# Shaping a minibinder against a Gemmatimonadota nucleotidyltransferase domain protein

The target is a nucleotidyltransferase domain-containing protein from Gemmatimonadota, and this sequence may be one domain of it: MVTHFVLHPYSVLHFRALQRVTGLSSRSLQQELARLVELGMLRREREGRKVYFRADAGHPRWQVFRQMVREFADPAEVLGIALAEVPGIEGAFIYGSFAPGTDIHPESDIDVFVLGSALEEPETRLALSGEALEAAGLLGREVNVTRYTPQKLADRQARSARFIRSVMEGEKVWLVGDEAVLRPSID

The starting design is a 63-residue minibinder: MKFFSLITYLAIRIGSLSDDEIEKYLSSVKDEKKKKLFKKMLKEFKKEYKKLKKRGILPKNLQ

Here is the predicted structure of the unmutated complex.
């Protein structure tokens, strides 16, 4: 929900639309909306019996919120939250220059390797791309996603492909799963 | 992205900041209106952190 308003700062949604987008119960959704209004990130508006929620996008609080994320949030945690929305991910990790440091800031892209049997499906590809784009907007950095199926991974490992060898030997920050997912099934 | 997961994470990350870390960041902010908003939002994140701590919902060992 917050990520939606970060990327769509002028959106106006009524309560029922928010229930569909979030999947929250009415009580849980009311509590979360009240918190966002208290934080000044949403404005509650009434038109007759209908209550609408508008992102207050012109308000400086949204800039401050994004700055707080960029200053204090760990990119791995934000990406992990985003990827949890994508079905069919069996493994995912940050690799390359961003992976091990705490002081690597200024212009590094975030390289993400994603593994899953379903990642060739068009709907899954769109969901993955959408979540990566939302996370990139929130983090203020480009997020480069490389997606593999287990079959493609096994084929490239068998051929000692340079990219795969580099990724397998390098440091990783795991977002979904762990190193075990990189070993092929014996069956 | 789920709202609960992001706000929960930010409450832990930002709510656990030391006074020194907060002061260092604030000294880099030149816009006084933005400083005031940051302090107000920080209070709300610290309130949320206290609620999470009281309920035992702090899953990270590094928190």
């Amino acid at each position: 929900m917050v990520t939606h308003f970060v990327l769509h700062p002028y959106s106006v949604l009524h309560f029922r639309a928010l229930q569909r987008v979030t999947g929250l119960s009415s009580r849980s959704l009311q509590q979360e909306l009240a918190r966002l209004v208290e934080l000044g990130m949403l404005r509650r508006e009434r038109e007759g019996r209908k209550v609408y929620f508008r992102a207050d996008a012109g308000h400086p609080r949204w800039q401050v919120f994004r700055q707080m994320v960029r200053e204090f949030a760990d990119p791995a945690e934000v990406l992990g939250i985003a990827l949890a929305e994508v079905p069919g991910i069996e493994g995912a990790f940050i690799y390359g220059s961003f992976a091990p440091g705490t002081d690597i800031h200024p212009e590094s892209d975030i390289d993400v390797f994603v593994l899953g049997s379903a990642l060739e499906e068009p709907e899954t590809r769109l969901a993955l791309s959408g979540e990566a784009l939302e996370a990139a907007g929130l983090l203020g950095r480009e997020v480069n996603v490389t997606r593999y199926t287990p079959q493609k991974l096994a084929d490239r490992q068998a051929r000692s492909a340079r990219f795969i060898r580099s990724v397998m030997e390098g440091e990783k920050v795991w977002l979904v799963g762990d190193e075990a997912v990189l070993r092929p099934s014996i069956d | 992205m789920k709202f609960f997961s992001l706000i929960t994470y930010l409450a832990i990350r930002i709510g656990s900041l030391s006074d020194d870390e907060i002061e260092k960041y604030l000294s880099s902010v030149k816009d006084e209106k933005k400083k005031k908003l940051f302090k107000k939002m920080l209070k709300e994140f610290k309130k949320e952190y206290k609620k999470l701590k009281k309920r035992g919902i702090l899953p990270k060992n590094l928190q």

The site is mostly helical. It offers nonpolar side chains, including Leu39, Val64, Phe65, Met68, Phe72 and Ile81, among charged ones such as Glu32, Arg35, Glu38, Arg61 and Glu77. The binder meets it with its N-terminal loop, its first and third helices and part of the stretch between them.

Nothing here is measured: all structures and binding effects are computed predictions. Each step makes one or more replacements in the best design so far, called the reference, and is compared with it.

## The binder's ends and the target's Arg35

True or false: with K60T, the binder is predicted to hold the target less well than the reference does. False; it is expected to bind about as well. Position 60 lies in the binder's C-terminal loop, where neither lysine nor threonine makes steady contact with the target. The starting design remains the reference.

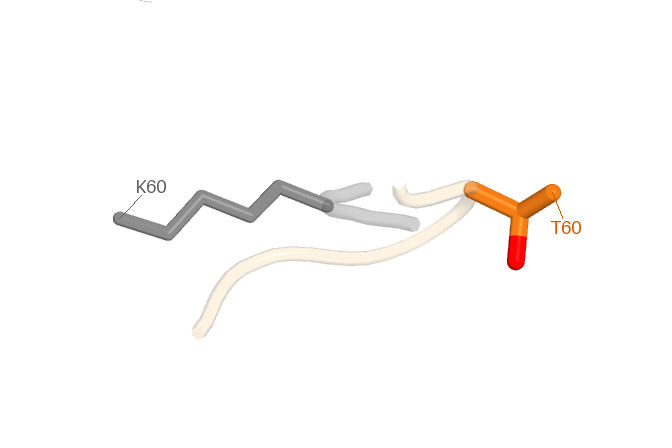
K60T, with the old side chain in gray and the new one in orange; target residues, blue in these close-ups, are too distant to be drawn here. Only one of the repeated predictions is pictured each time, with dashes for its possible hydrogen bonds; only those that persist from model to model count as bonds in the text.

Is the interaction likely to be reinforced by F3L/E48F? No, it is likely left much as it is. In the binder's N-terminal loop, Phe3 rests against the target's Met1, Val2, Glu32 and Leu36, whereas leucine meets Phe65. On the binder's third helix, Glu48 gives up its salt bridge with the target's Arg35, which the new phenylalanine only grazes. The two effects could be small or could cancel, and neither replacement is kept.

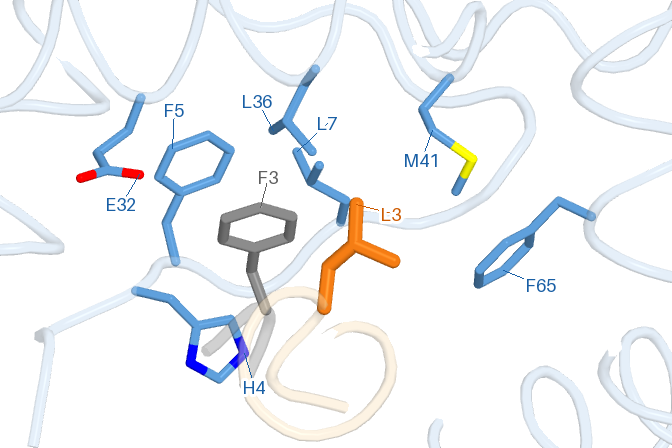
F3L, with target residues including Glu32, Leu36, Met41 and Phe65.

Would you expect E48M to destabilise the complex? No, the complex is likely stabilised. The salt bridge goes again, but methionine lies against both Arg35 and Leu39 of the target, and the binder's Phe45 now reaches Leu39 too. A flexible nonpolar chain can cover a leucine and the hydrocarbon stem of an arginine, which may be worth more than an exposed charge pair. E48M enters the reference.

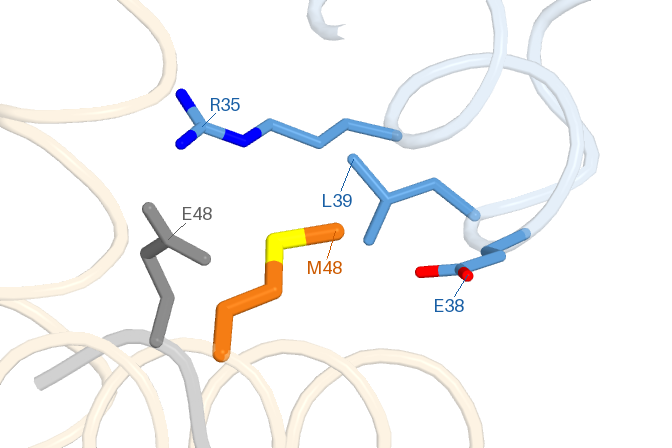
E48M, with the target's Arg35, Glu38 and Leu39.

## Around the target's Phe72 and Ile81

What is L17Q likely to do to binding? Likely diminish it. The binder's Leu17, in the loop after the first helix, leans on the target's Phe72. Glutamine still touches that ring, and the binder's Ile22 joins in, but a polar amide is presumably a poorer partner for it than leucine. Leu17 stays.

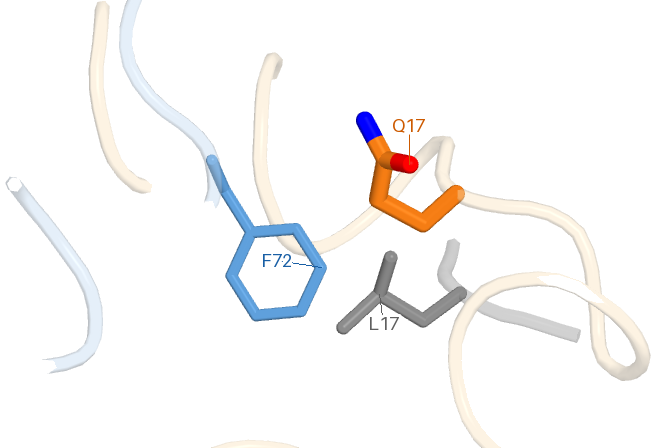
L17Q, with the target's Phe72.

Is the Y9F/E23D variant predicted to be worse at binding than the reference? Yes, far worse. Tyr9, on the binder's first helix, touches the target's Ala73, Glu77 and Ile81 and hydrogen-bonds to the backbone of Asp74. Phenylalanine, lacking the hydroxyl, keeps only Glu77 and Ile81, and the binder shifts. Position 23, on the second helix, has no steady target contact either way. The hydroxyl is the natural suspect, but the pair is not separated, and both are discarded.

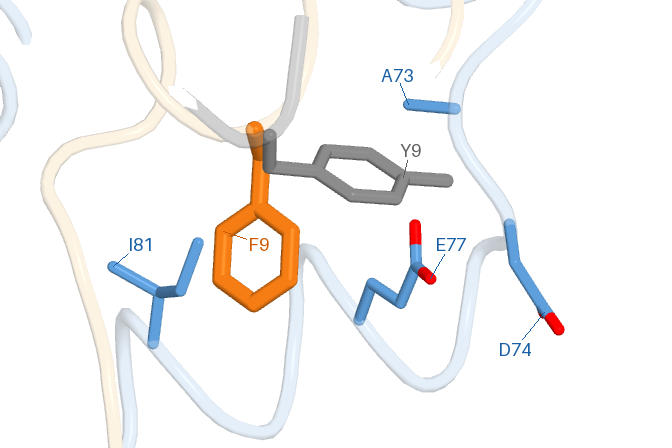
Y9F, with the target's Ala73, Asp74, Glu77 and Ile81.

True or false: with M1Q/E21K, predicted binding falls below that of the reference. False; the binder is now expected to bind better. Although the binder's Met1 touches the target in the starting design, in this comparison neither the N-terminus nor position 21, on the second helix, has a steady contact before or after. The contacts do not explain the gain, and neither replacement can take the credit alone. Both are carried forward.

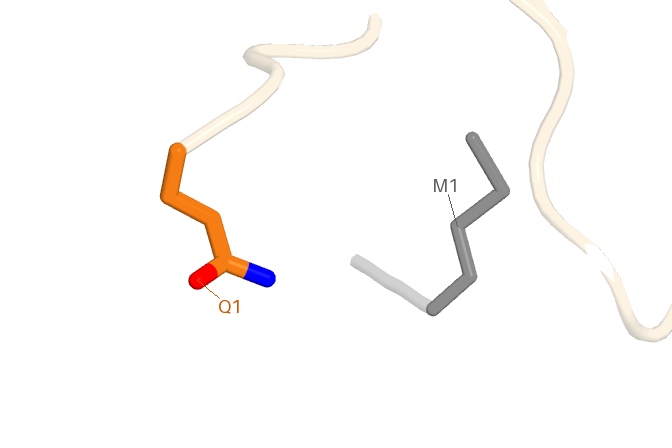
M1Q, with the old binder laid onto the new pose and no target residue near enough to be drawn.

Is the interaction likely to be reinforced by Y25R? No, it is likely undermined badly. Tyr25, on the binder's second helix, lies against the target's Glu71 and Phe72. Arginine still touches Phe72 and hydrogen-bonds to the backbone of both residues, yet the binder moves. A broad aromatic ring probably seats this edge better than a flexible charged chain, even one that adds hydrogen bonds. Tyr25 is retained.

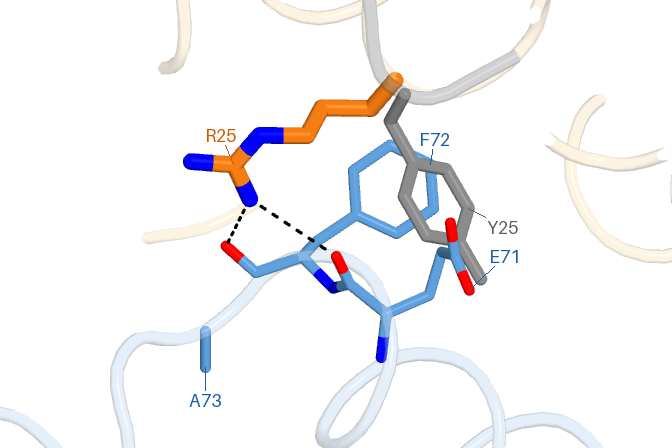
Y25R, with the old binder laid onto the new pose, and the target's Glu71, Phe72 and Ala73.

Would you expect F3W/L6F to destabilise the complex? Yes, it is likely destabilised a great deal. The binder's Phe3 by now only brushes the target's Glu85, and tryptophan does no more than brush Leu24 and Glu32. On the first helix, Leu6 touches the target's Val2, while phenylalanine moves to Val78, Ile81 and Leu138. The neighbouring Ile7 loses the target's Phe65. The added bulk may disturb the fit, though which replacement is responsible is unknown. The reference is unchanged.

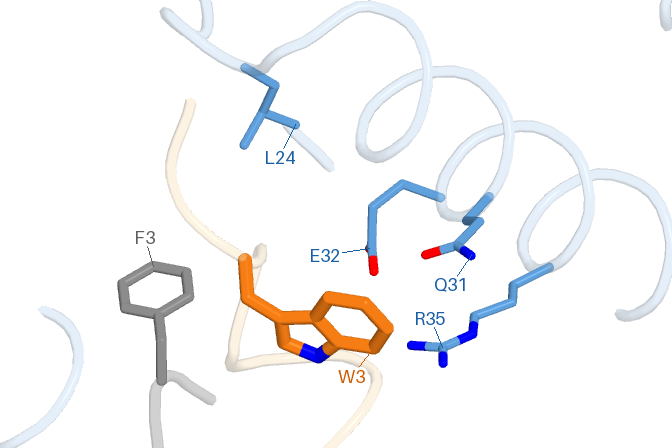
F3W, with the old binder laid onto the new pose, and the target's Leu24, Gln31, Glu32 and Arg35.

## Along the binder's third helix

What is L37R likely to do to binding? Likely diminish it sharply. The binder's Leu37 nestles against the target's Pro60, Arg61 and Val64. Arginine keeps only Val64, and the binder changes position. A plausible reading is that this spot wants compact hydrocarbon, and that a positive charge is unwelcome near Arg61. Leu37 stays.

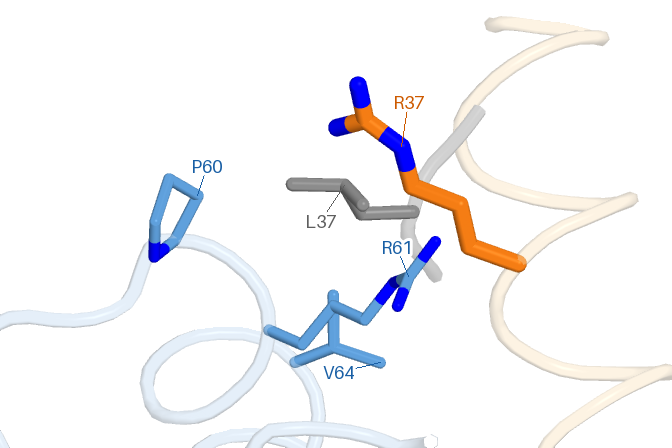
L37R, with the target's Pro60, Arg61 and Val64.

Is the M48E variant expected to bind worse than the reference? Yes, much worse. Restoring the binder's original glutamate brings back the salt bridge with the target's Arg35 but gives up Leu39. This agrees with the earlier E48M step and suggests that nonpolar contact reaching Leu39 matters more here than complementary charge. Met48 remains.

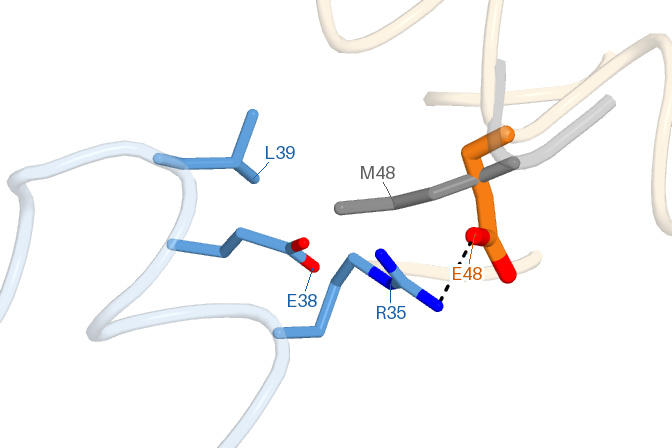
M48E, with the target's Arg35, Glu38 and Leu39.

True or false: with E44Q, the modelled binder no longer binds as well as the reference. True, and the predicted loss is large. The binder's Glu44 sits close to the target's Glu38, so removing its charge might seem helpful. But glutamine instead hydrogen-bonds to Glu32 and touches Arg35 and Leu39, in a shifted pose where the binder's Leu37 loses Pro60 and its Phe45 loses Leu39. The rearrangement may cost more than the relief from repulsion is worth. Glu44 is kept.

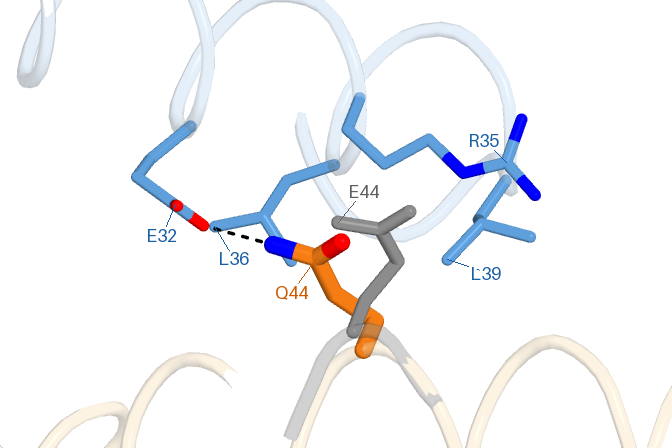
E44Q, with the old binder laid onto the new pose, and the target's Glu32, Arg35, Leu36 and Leu39.

Is the interaction likely to be reinforced by F45H? Yes, likely reinforced. The binder's Phe45 touches the target's Leu39, Phe65 and Met68, and the smaller, more polar histidine keeps Phe65 and Met68. The binder resettles, with its Phe3 now against the target's Leu24 and Glu32 and making a backbone hydrogen bond to Arg35. The benefit may come from this new seating more than from histidine's own contacts. The binder's Tyr9 loses Ala73 and its bond to Asp74, as it also does with Y25R and L37R, so that loss alone need not be harmful. F45H joins the reference.

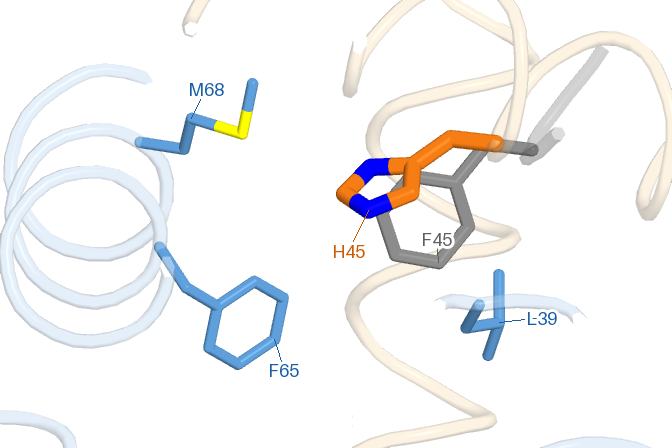
F45H, with the target's Leu39, Phe65 and Met68.

## The binder's N-terminal loop and second helix

Would you expect K2R to destabilise the complex? No, its stability likely stays about the same. The binder's Lys2 is near the like charge of the target's Arg27, while arginine makes no steady contact. That repulsion is probably weak in a flexible loop. The replacement is not adopted.

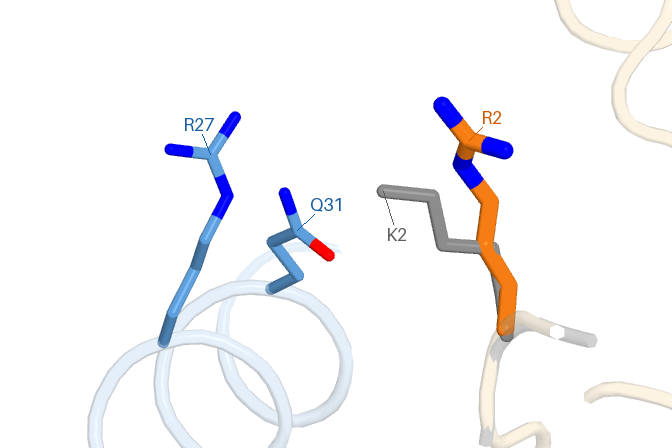
K2R, with the target's Arg27 and Gln31.

What is Q1M/K21E likely to do to binding? Likely diminish it greatly. In the reference, the binder's Gln1 has no steady contact, while its Lys21 now lies against the target's Phe72. With both original residues restored, no reliable bound arrangement emerges, so new contacts cannot be described. Lysine may suit the aromatic ring and the nearby Glu71 better than glutamate does, but again the two positions change together. Gln1 and Lys21 stay.

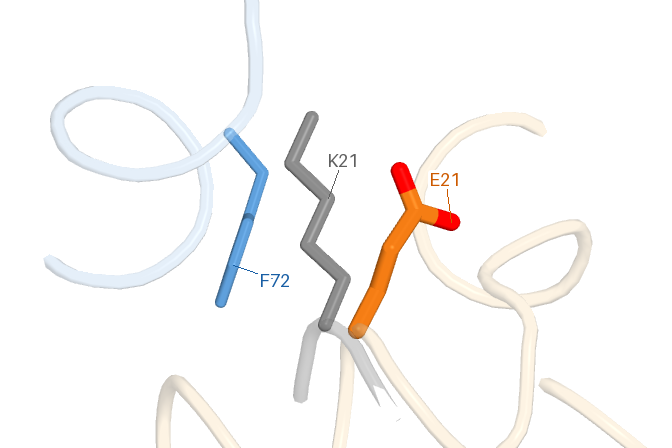
K21E, with the variant laid onto the earlier design's pose, and the target's Phe72.

Is the K2R/F4Y variant predicted to be worse at binding than the reference? No, they are comparable. The binder's position 2 trades its closeness to the target's Arg27 for a glancing touch on Gln31. At position 4, tyrosine lies against the target's Arg35 just as phenylalanine does, so the hydroxyl seems to add little. The reference stands.

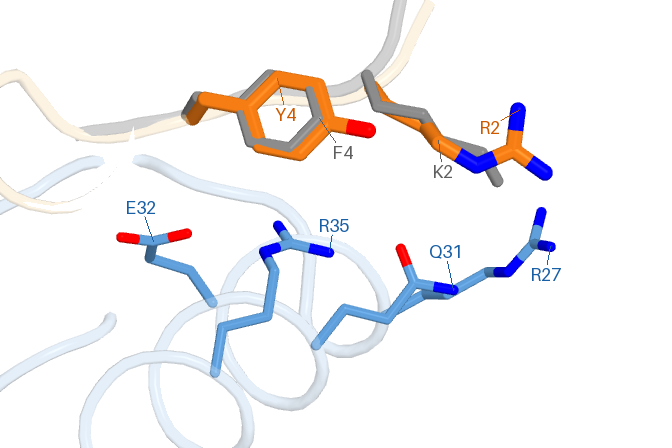
F4Y and K2R, with the target's Arg27, Gln31, Glu32 and Arg35.

## The whole interface

The best design carries M1Q/E21K/F45H/E48M. It is predicted to bind far better than the starting design, with a confidently modelled interface: QKFFSLITYLAIRIGSLSDDKIEKYLSSVKDEKKKKLFKKMLKEHKKMYKKLKKRGILPKNLQ

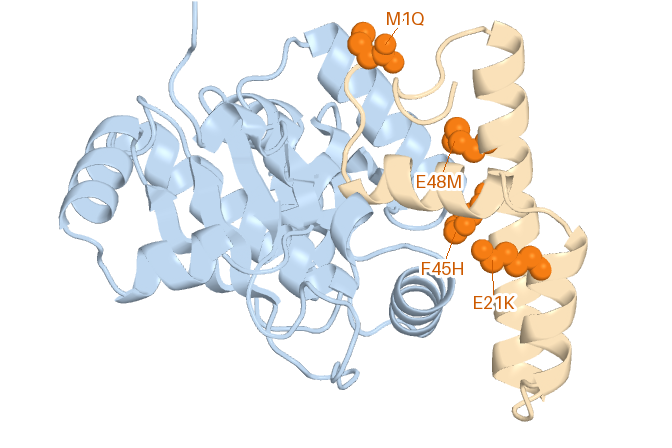
The final complex, with the target in pale blue, the binder in pale orange and the side chains that differ from the start as orange spheres.

The predictions favor a largely nonpolar interface. On the binder's first helix, Leu6, Ile7, Leu10 and Ile14 cover target residues that include Phe65, Val69, Val78 and Leu138, while Tyr9 and Arg13 pair with Glu77. On the third, Phe38, Met41 and Leu42 cover Val64, Phe65 and Met68. This describes the modelled fit, and most of these positions go untested.

Single replacements give firmer guidance. The predictions favor leucine at binder position 17 and tyrosine at 25 around the target's Phe72, leucine at 37 beside Pro60 and Val64, and methionine at 48 across Arg35 and Leu39. They prefer histidine to phenylalanine at 45, and glutamate to glutamine at 44, where Glu44 ends up in a salt bridge with the target's Arg61. Gln1 and Lys21 are favored as a pair, while positions 2, 4 and 60 tolerate the replacements tried.

They argue against a polar residue at 17, arginine at 25 or 37, glutamate at 48, enlarging positions 3 and 6 together, and combining Y9F with E23D. Against this target, a new hydrogen bond or salt bridge is not expected to repay the loss of a well-fitted nonpolar contact.